# Fitting an antibody Fv to an acidic site on a muconolactone isomerase domain

This site mixes carboxylates and amides with exposed nonpolar side chains, spread over helices, loops and a strand. A binder has to cover the nonpolar surface without stripping water from polar groups for which it offers no partner. The target is a muconolactone isomerase domain-containing protein from Bacteroidota, and the binder is an antibody Fv.

Target sequence: MSEFLLNSELLDAKGKDFMQLVSNQRTYIDEMIMDGKVTSYAISIDRTKLWAVIVAQSESDAVNIIANFPIIDYMQFELHELLFHNSAQDLVSHISLN

Starting Fv: VH: QVQLLESGGGLVQPGGSLRLSCAASGFSFDDGEMSWVRQAPGKGLEWVSGIYSDGSNTYYADSVKGRFTISRDNSKNTLYLQMNSLRAEDTAVYYCARLTYDPELDETRVYWGQGTLVTVSS VL: QSVLTQPPSASGTPGQRVTISCSGSSSNAHKYVFSWYQQLPGTAPKLLIYKDDKRPSGVPDRFSGSKSGTSASLAISGLQSEDEADYYCSARDLSTSKRVFGGGTKLTVL

In silico complex, binder last:
Amino acid sequence: MSEFLLNSELLDAKGKDFMQLVSNQRTYIDEMIMDGKVTSYAISIDRTKLWAVIVAQSESDAVNIIANFPIIDYMQFELHELLFHNSAQDLVSHISLN
Amino acid sequence: QVQLLESGGGLVQPGGSLRLSCAASGFSFDDGEMSWVRQAPGKGLEWVSGIYSDGSNTYYADSVKGRFTISRDNSKNTLYLQMNSLRAEDTAVYYCARLTYDPELDETRVYWGQGTLVTVSS
Amino acid sequence: QSVLTQPPSASGTPGQRVTISCSGSSSNAHKYVFSWYQQLPGTAPKLLIYKDDKRPSGVPDRFSGSKSGTSASLAISGLQSEDEADYYCSARDLSTSKRVFGGGTKLTVL
Repeated sequence: MSEFLLNSELLDAKGKDFMQLVSNQRTYIDEMIMDGKVTSYAISIDRTKLWAVIVAQSESDAVNIIANFPIIDYMQFELHELLFHNSAQDLVSHISLN
Repeated sequence: QVQLLESGGGLVQPGGSLRLSCAASGFSFDDGEMSWVRQAPGKGLEWVSGIYSDGSNTYYADSVKGRFTISRDNSKNTLYLQMNSLRAEDTAVYYCARLTYDPELDETRVYWGQGTLVTVSS
Repeated sequence: QSVLTQPPSASGTPGQRVTISCSGSSSNAHKYVFSWYQQLPGTAPKLLIYKDDKRPSGVPDRFSGSKSGTSASLAISGLQSEDEADYYCSARDLSTSKRVFGGGTKLTVL
């Protein structure tokens, strides 16, 4: 399993079509977080950027997860495979008494 | 009912210019993606250009970039394609198309016009 | 640039299952989202499949789409004479938002 940084532009994110998809997008992302396929998800306050960390076996598999975003028609993005991704949860897990 | 009607086609000499229009009715024009798609006589479909609902993002096929300009006027419910430096290979029927989201059906819808013929010939 | 390759023709008999392939040759083709269109003679295209495998209302469930790697496939089960048409795959490049059409497949129902 690899981690991929999703770095995306949101197109037309204040338009009516986009706004009607927001609830579906939230539901899909919640499912992906529960499945461990998305570990970080953020949208800029002006709704022009979306960032996420995707967990997948390959870039192609990561794209398949993203292509099923309800808002995909309003996204343009690049992916970057990560060497590592540290978080507060990762730092806690590095403390072990074996 | 959703309707798209293209106009402005005709015969033009190489190097000439034309402006195509697509008049829209039966829906809110200020949402959705609009595009131009062309089909040369007896040939397949070719995507030409696209524009998002408030005119902020525009995209072009490499074959037309720098020569064609897509625009929209939401107050007039009209999509435009300004075609400059026309070539014989630009001869085609030009369709406008609208990609939008239907929230009641939770699905993508695509609507097409009937097309307008552009012939580039001496 | 991205090229979508389709077979130029396909054929089947009523009741058969026919599959039409669409292969992306660009290094960027894994970042495509595919759609399929039907074009009857003298008419504008009609959307059959969007987002790789989703079917809008009004399209019979005998039409299905799939994606594998850089390729897409349209399957038509229970082939009917009215299915005789041209079929185009289309893709949106998710990194550039540009779209492309395949060359089209003329389906003949024998």

Nothing here is measured: the structures and all effects on binding are a model's predictions. The prefixes H: and L: mark the binder's heavy and light chains, and numbered residues without a prefix belong to the target. Numbering is sequential along each chain and follows no antibody scheme. Each round modifies the best design so far, called the parent, and is compared with it.

## Round 1: L:Val33 to Leu

The substitution gives a predicted gain and is carried forward. In CDR-L1, valine rests against Ala67, whereas the longer leucine reaches Ile72. Better nonpolar contact probably outweighs the two hydrogen bonds to Gln76 that disappear elsewhere.

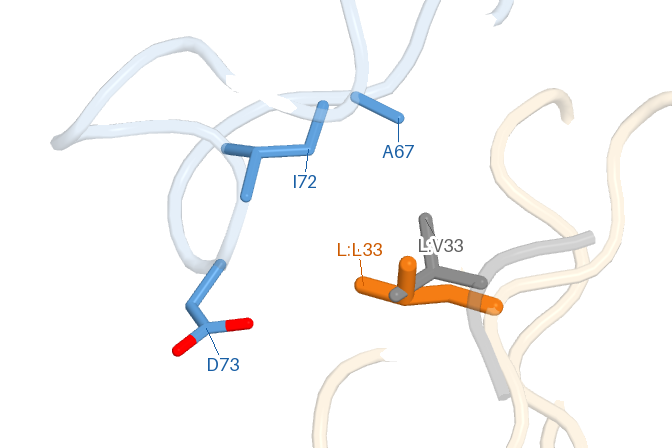
L:Val33 to Leu, with the old side chain in gray, the new one in orange and target residues Ala67, Ile72 and Asp73 in blue. Here and below, any dashes link polar atoms that lie close in one sampled model; the text goes by what most predictions agree on, which may be fewer bonds.

## Round 2: H:Asp30 to Asn, H:Tyr52 to Ser, L:Ser95 to Ile, L:Ser97 to Met

Computed binding goes down sharply, and the parent stays. H:Tyr52 covers Leu11 and Asp12 and hydrogen-bonds to the Asp73 backbone, while serine only grazes Asp12. L:Met97 trades a hydrogen bond to Gln76 for packing, L:Ile95 meets Phe77, and H:Asn30 has no lasting contact. Losing the tyrosine is a plausible cause, though it is not isolated.

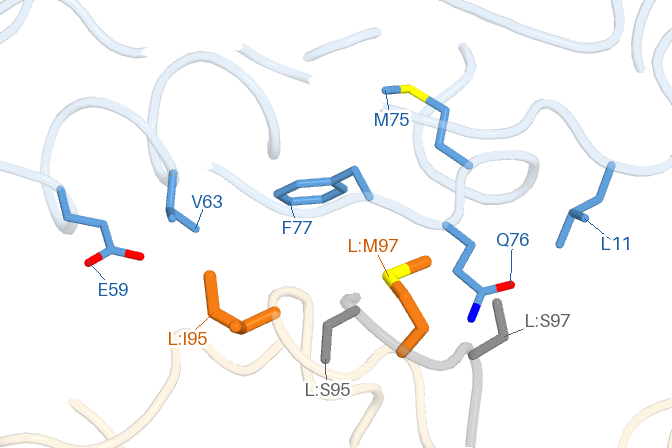
L:Ser97 to Met and L:Ser95 to Ile, near Met75, Gln76 and Phe77.

## Round 3: L:Lys31 to Tyr

This variant is more likely to bind, by the model, and becomes the parent. The lysine it replaces lies against Val63 alone. Tyrosine covers Glu59, Val63 and Phe77 and hydrogen-bonds to Glu59. A ring tipped with a hydroxyl appears well suited to a nonpolar patch bordered by a carboxylate. The two hydrogen bonds to Gln76 lost in round 1 also return.

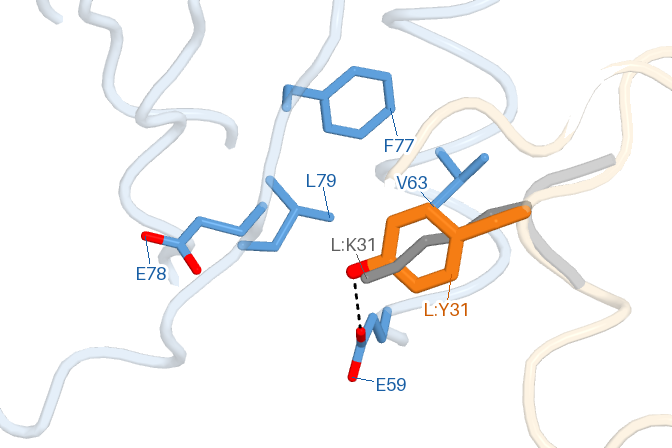
L:Lys31 to Tyr, beside Glu59, Val63 and Phe77.

## Round 4: H:Asp31 to Ser, H:Glu33 to Ile, L:His30 to Ile, L:Ser95 to Leu

Together these are predicted to improve binding, and all four are kept. H:Ser31 gives up a salt bridge to Lys16 but removes a negative charge beside Asp17. H:Ile33 replaces an unengaged carboxylate and contacts Tyr74. L:Ile30 extends its position's contact from Ser60 to Glu59, and L:Leu95 adds Glu78 while retaining the backbone hydrogen bond to Gln76. Less repulsion and more packing may both contribute.

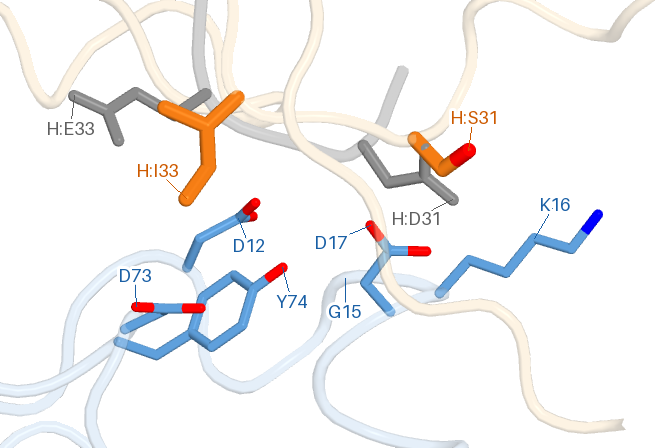
H:Asp31 to Ser and H:Glu33 to Ile, with Lys16, Asp17 and Tyr74.

## Round 5: H:Asp54 to Thr, H:Pro103 to Thr, H:Thr108 to Arg, L:Tyr31 to Val

The result is a large predicted loss, and the set is dropped. H:Thr54 adds a hydrogen bond to Asp12, H:Arg108 forms a salt bridge with Asp73, and H:Thr103 stays against Gln20. However, L:Val31 retains only Val63, giving up Glu59 and Phe77, and CDR-H3 loses other contacts with Asp17 and Gln20. These losses seem to outweigh the new polar pairings.

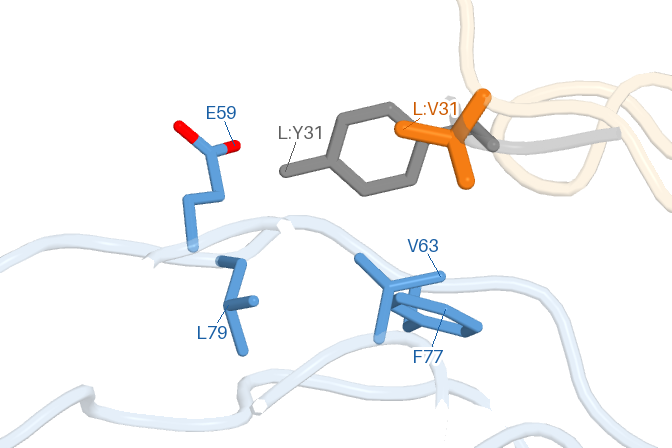
L:Tyr31 to Val, with Glu59, Val63 and Phe77.

## Round 6: H:Ser31 to Asp, H:Tyr52 to Leu, L:Leu33 to Val, L:Leu94 to Ile

The model finds this variant less likely to bind, so the parent stands. H:Asp31 restores both the Lys16 salt bridge and the like charge near Asp17, and L:Val33 falls short of Ile72. H:Leu52 loses Tyr74 and the hydrogen bond to Asp73. L:Ile94 still contacts Ile72 and Phe77 but no longer pairs with the Phe77 backbone. Any of the four could contribute.

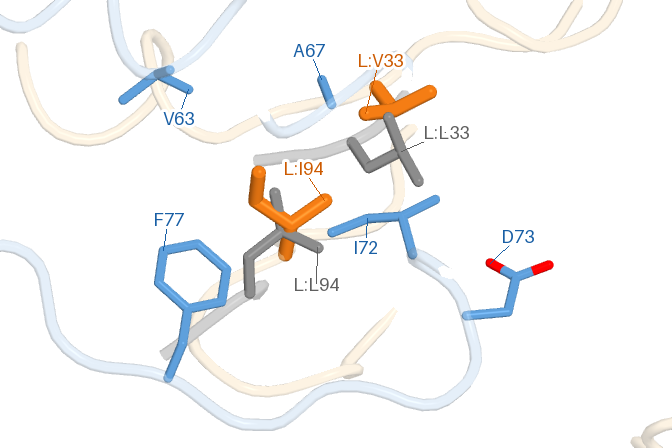
L:Leu94 to Ile and L:Leu33 to Val, near Ala67, Ile72 and Phe77.

## Round 7: H:Asp30 to Gly, H:Leu99 to Ile, H:Thr108 to Tyr, L:Leu33 to Gly

This set is predicted to impair binding severely and is discarded. H:Tyr108 gains a hydrogen bond to the Pro70 backbone, and the other two heavy-chain positions make little contact before or after. L:Gly33 has no side chain to offer Ile72, and L:Tyr31 loses its hydrogen bond to Glu59, which suggests that CDR-L1 is less well seated.

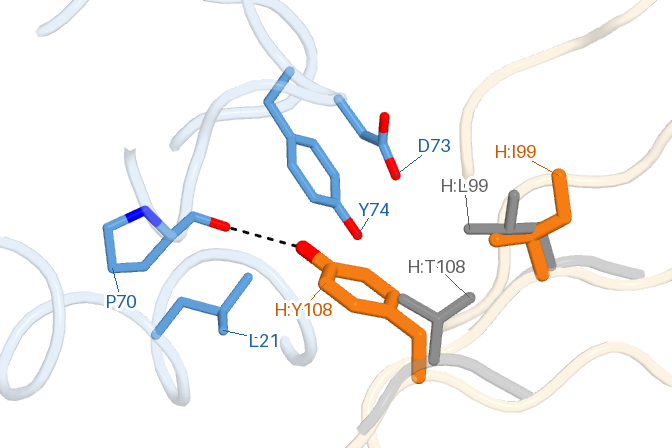
H:Thr108 to Tyr and H:Leu99 to Ile, with Leu21, Pro70, Asp73 and Tyr74.

## Round 8: L:Tyr31 to Trp

Computed binding goes down, and tyrosine is retained. Tryptophan holds none of the contacts with Glu59, Val63 or Phe77. Neighbouring L:Tyr32 moves onto the last two, apparently without compensating, and L:Lys51 and L:Arg92 lose contacts with Ile72. As a lone substitution, this indicates that an aromatic ring is not sufficient here.

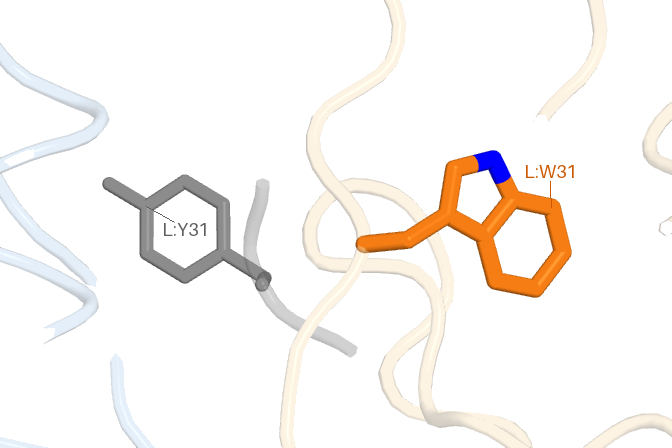
L:Tyr31 to Trp, with the old binder overlaid on the new pose and no target residue near enough to draw.

## Round 9: H:Ile33 to Leu, H:Pro103 to Val, L:Tyr31 to Phe, L:Thr96 to Phe

A large predicted loss leaves the parent in place. H:Leu33 and H:Val103 preserve the contacts with Tyr74 and Gln20, but neither phenylalanine engages the target, and other CDR-H3 contacts with Asp17 and Gln20 lapse. Since L:Phe31 lacks only the hydroxyl, the hydrogen bond to Glu59 may help seat the ring, although the accompanying substitutions cloud that inference.

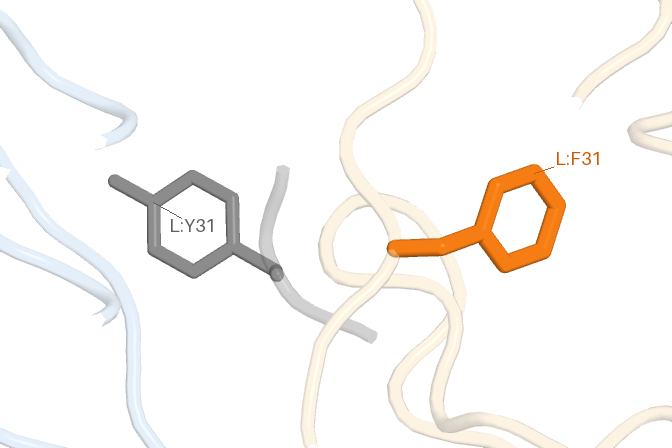
L:Tyr31 to Phe, with the old binder superposed on the new pose and no target residue within drawing range.

## Round 10: H:Ser31 to Gly, H:Ile33 to Leu, L:Asn28 to Lys, L:Leu95 to Ile

Computed binding is essentially unchanged, and nothing is adopted. H:Gly31 only brushes Lys16, H:Leu33 leaves Tyr74, and L:Ile95 loses the hydrogen bond to Gln76 and most contact with Glu78. L:Lys28, like the asparagine, makes no stable contact. The interactions lost here appear dispensable.

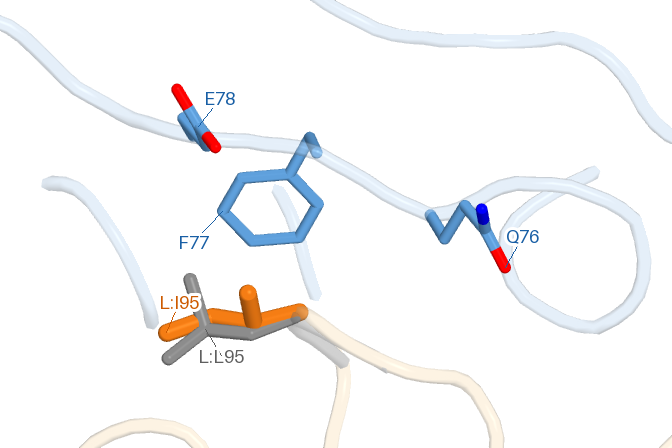
L:Leu95 to Ile, beside Gln76, Phe77 and Glu78.

## Round 11: L:Leu95 to Ile

Alone, this substitution brings no clear predicted gain or loss, and leucine stays. The backbone hydrogen bond to Gln76 and the packing against Glu78 again give way to glancing contact, supporting the view that this position is tolerant.

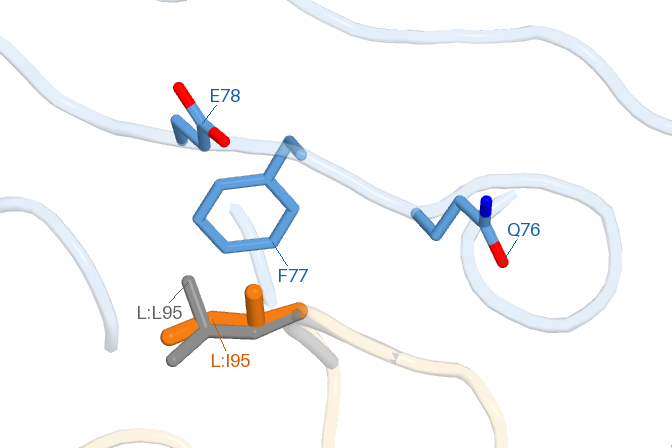
L:Leu95 to Ile, with Gln76, Phe77 and Glu78.

## Round 12: H:Asp30 to Asn, H:Asp54 to Lys, H:Thr100 to Asn, L:Tyr31 to Arg

The combination is predicted to impair binding and is not kept. Neither new positive charge forms a salt bridge: H:Lys54 loses the packing and backbone hydrogen bond at Asp12, and L:Arg31 merely skims Glu59 and Val63. H:Asn100 drops the hydrogen bond to Asp17, while H:Asn30 is unengaged. Complementary charge seems a poor replacement for close fit.

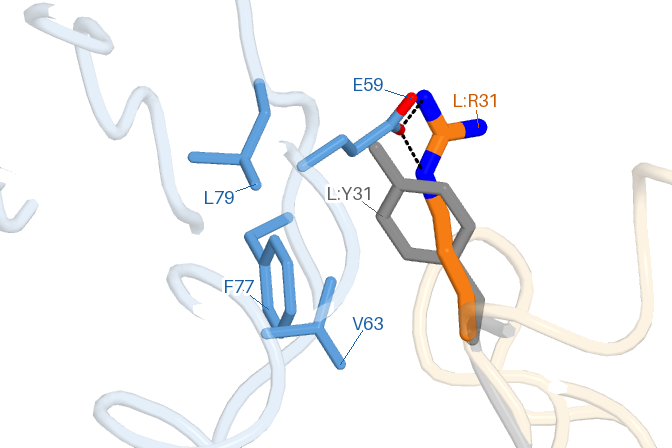
L:Tyr31 to Arg, with Glu59, Val63 and Phe77.

## Round 13: L:Arg92 to Lys

By the model, the variant is about as likely to bind as the parent, which is retained. Arginine in this CDR-L3 position hydrogen-bonds to the backbone of Ile72 and Met75 and lies against Asp73. Lysine bonds to the backbone of all three, so either long, positively charged donor appears adequate.

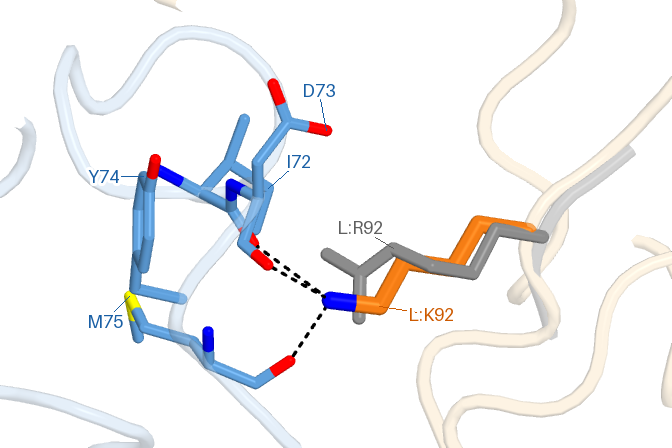
L:Arg92 to Lys, near Ile72, Asp73 and Met75.

## Round 14: H:Tyr52 to His, H:Tyr101 to Asn, H:Asp106 to Tyr, L:Tyr31 to Leu

Computed binding goes down steeply, and the set is rejected. H:His52 keeps Asp12 and Tyr74 but loses Leu11 and the bond to Asp73. H:Asn101 and H:Tyr106 disengage, removing the packing against Gln20 and Leu21 and both hydrogen bonds to Asn24. L:Leu31 also disengages, and the binder shifts on the target. With so much disturbed, no single cause can be assigned.

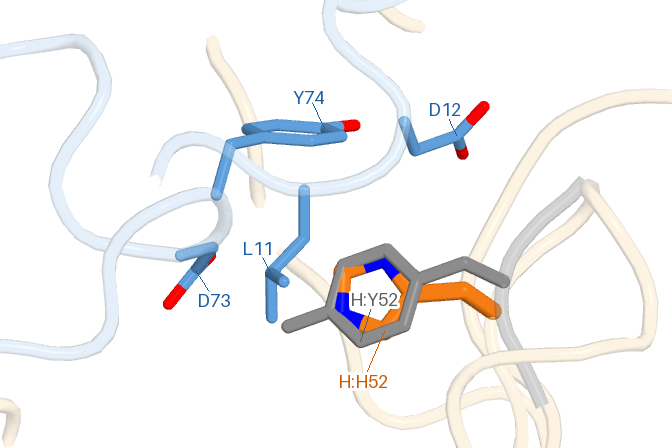
H:Tyr52 to His, with Leu11, Asp12, Asp73 and Tyr74.

## Round 15: L:Leu95 to Asn

Predicted binding holds level, so the parent remains. Asparagine exchanges the contacts with Gln76 and Glu78 for a hydrogen bond to the Phe77 backbone. The position appears to accept a polar side chain as readily as an aliphatic one.

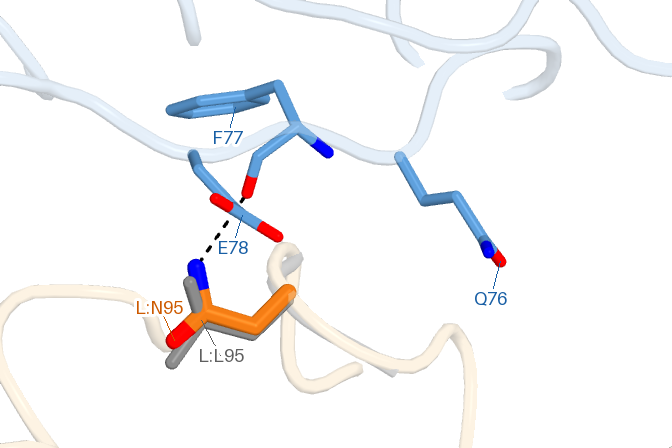
L:Leu95 to Asn, beside Gln76, Phe77 and Glu78.

## Round 16: H:Tyr52 to Gln, H:Ser53 to Tyr, H:Leu99 to Arg, L:Arg92 to Ser

These substitutions give a predicted loss and are dropped. H:Gln52 loses Asp73 and Tyr74, and L:Ser92 no longer reaches the backbone of Ile72 or Met75. H:Tyr53 swaps a side-chain hydrogen bond to Asp12 for packing against Asp12 and Gly15, while H:Arg99 finds no salt bridge. A looser hold by both chains on the stretch from Ile72 to Met75 is a likely explanation.

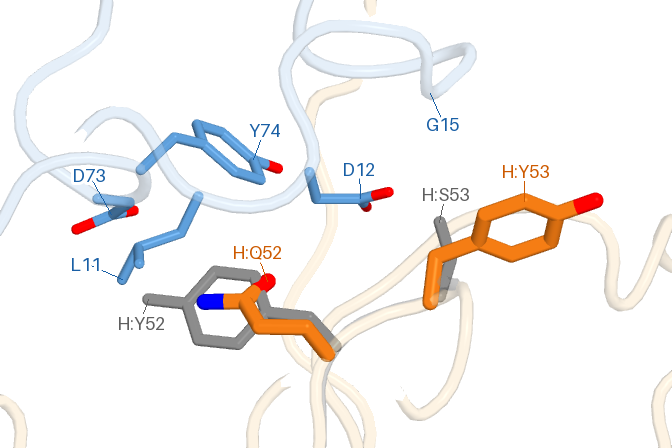
H:Tyr52 to Gln and H:Ser53 to Tyr, near Leu11, Asp12, Gly15 and Tyr74.

## Round 17: L:Ser97 to His

Histidine makes the Fv less likely to bind, by the model, and serine stays. The hydrogen bond to Gln76 is replaced by packing against Leu11 and Gln76 and a bond to the Met75 backbone. Meanwhile L:Arg92, L:Leu94 and L:Leu95 lose their hydrogen bonds to Met75, Phe77 and Gln76, respectively. The larger side chain probably disturbs the alignment of CDR-L3 along the strand.

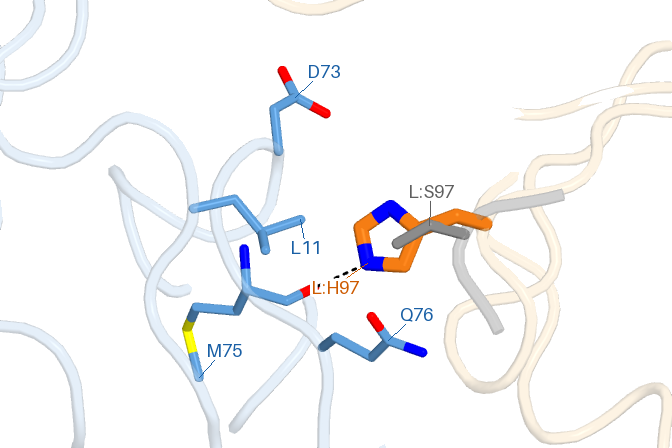
L:Ser97 to His, with Leu11, Met75 and Gln76.

## The final design

The best design is the one from round 4, with a large predicted gain over the start and a confidently modelled interface. It carries H:Asp31 to Ser, H:Glu33 to Ile, L:His30 to Ile, L:Lys31 to Tyr, L:Val33 to Leu and L:Ser95 to Leu.

Final Fv: VH: QVQLLESGGGLVQPGGSLRLSCAASGFSFDSGIMSWVRQAPGKGLEWVSGIYSDGSNTYYADSVKGRFTISRDNSKNTLYLQMNSLRAEDTAVYYCARLTYDPELDETRVYWGQGTLVTVSS VL: QSVLTQPPSASGTPGQRVTISCSGSSSNAIYYLFSWYQQLPGTAPKLLIYKDDKRPSGVPDRFSGSKSGTSASLAISGLQSEDEADYYCSARDLLTSKRVFGGGTKLTVL

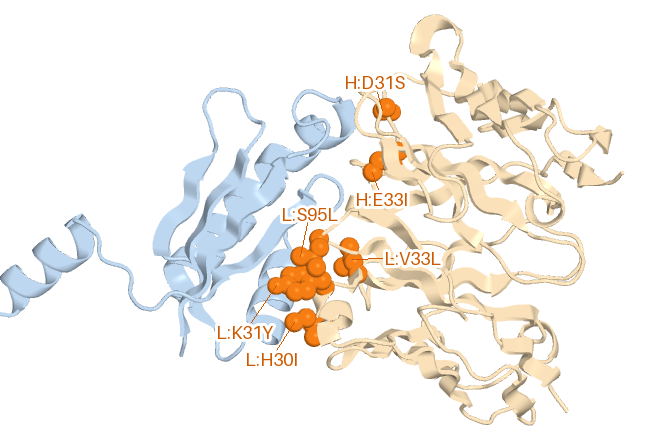
The final complex, with the target in pale blue, the binder in pale orange and side chains that differ from the start as orange spheres.

## What this target wants from a binder

The predictions favor nonpolar packing combined with well-placed hydrogen bonds. Single substitutions give the clearest support to L:Tyr31, whose ring covers Val63 and Phe77 as it bonds to Glu59; to L:Leu33, an aliphatic side chain long enough to reach Ile72; and to the small, polar L:Ser97 beside Gln76.

Combined substitutions suggest keeping H:Tyr52 across Leu11, Asp12, Asp73 and Tyr74, H:Tyr101 and H:Asp106 at the helix bearing Asn24, and L:Leu94 paired with Phe77. They also favor a long cationic donor such as L:Arg92 or its lysine replacement, and neutral residues in place of H:Asp31 and H:Glu33. L:Leu95 can vary, accepting isoleucine or asparagine.

The predictions argue against replacing the contacting tyrosines, shortening L:Leu33, crowding CDR-L3 against the strand, or giving up a fitted contact to add positive charge on this acidic surface.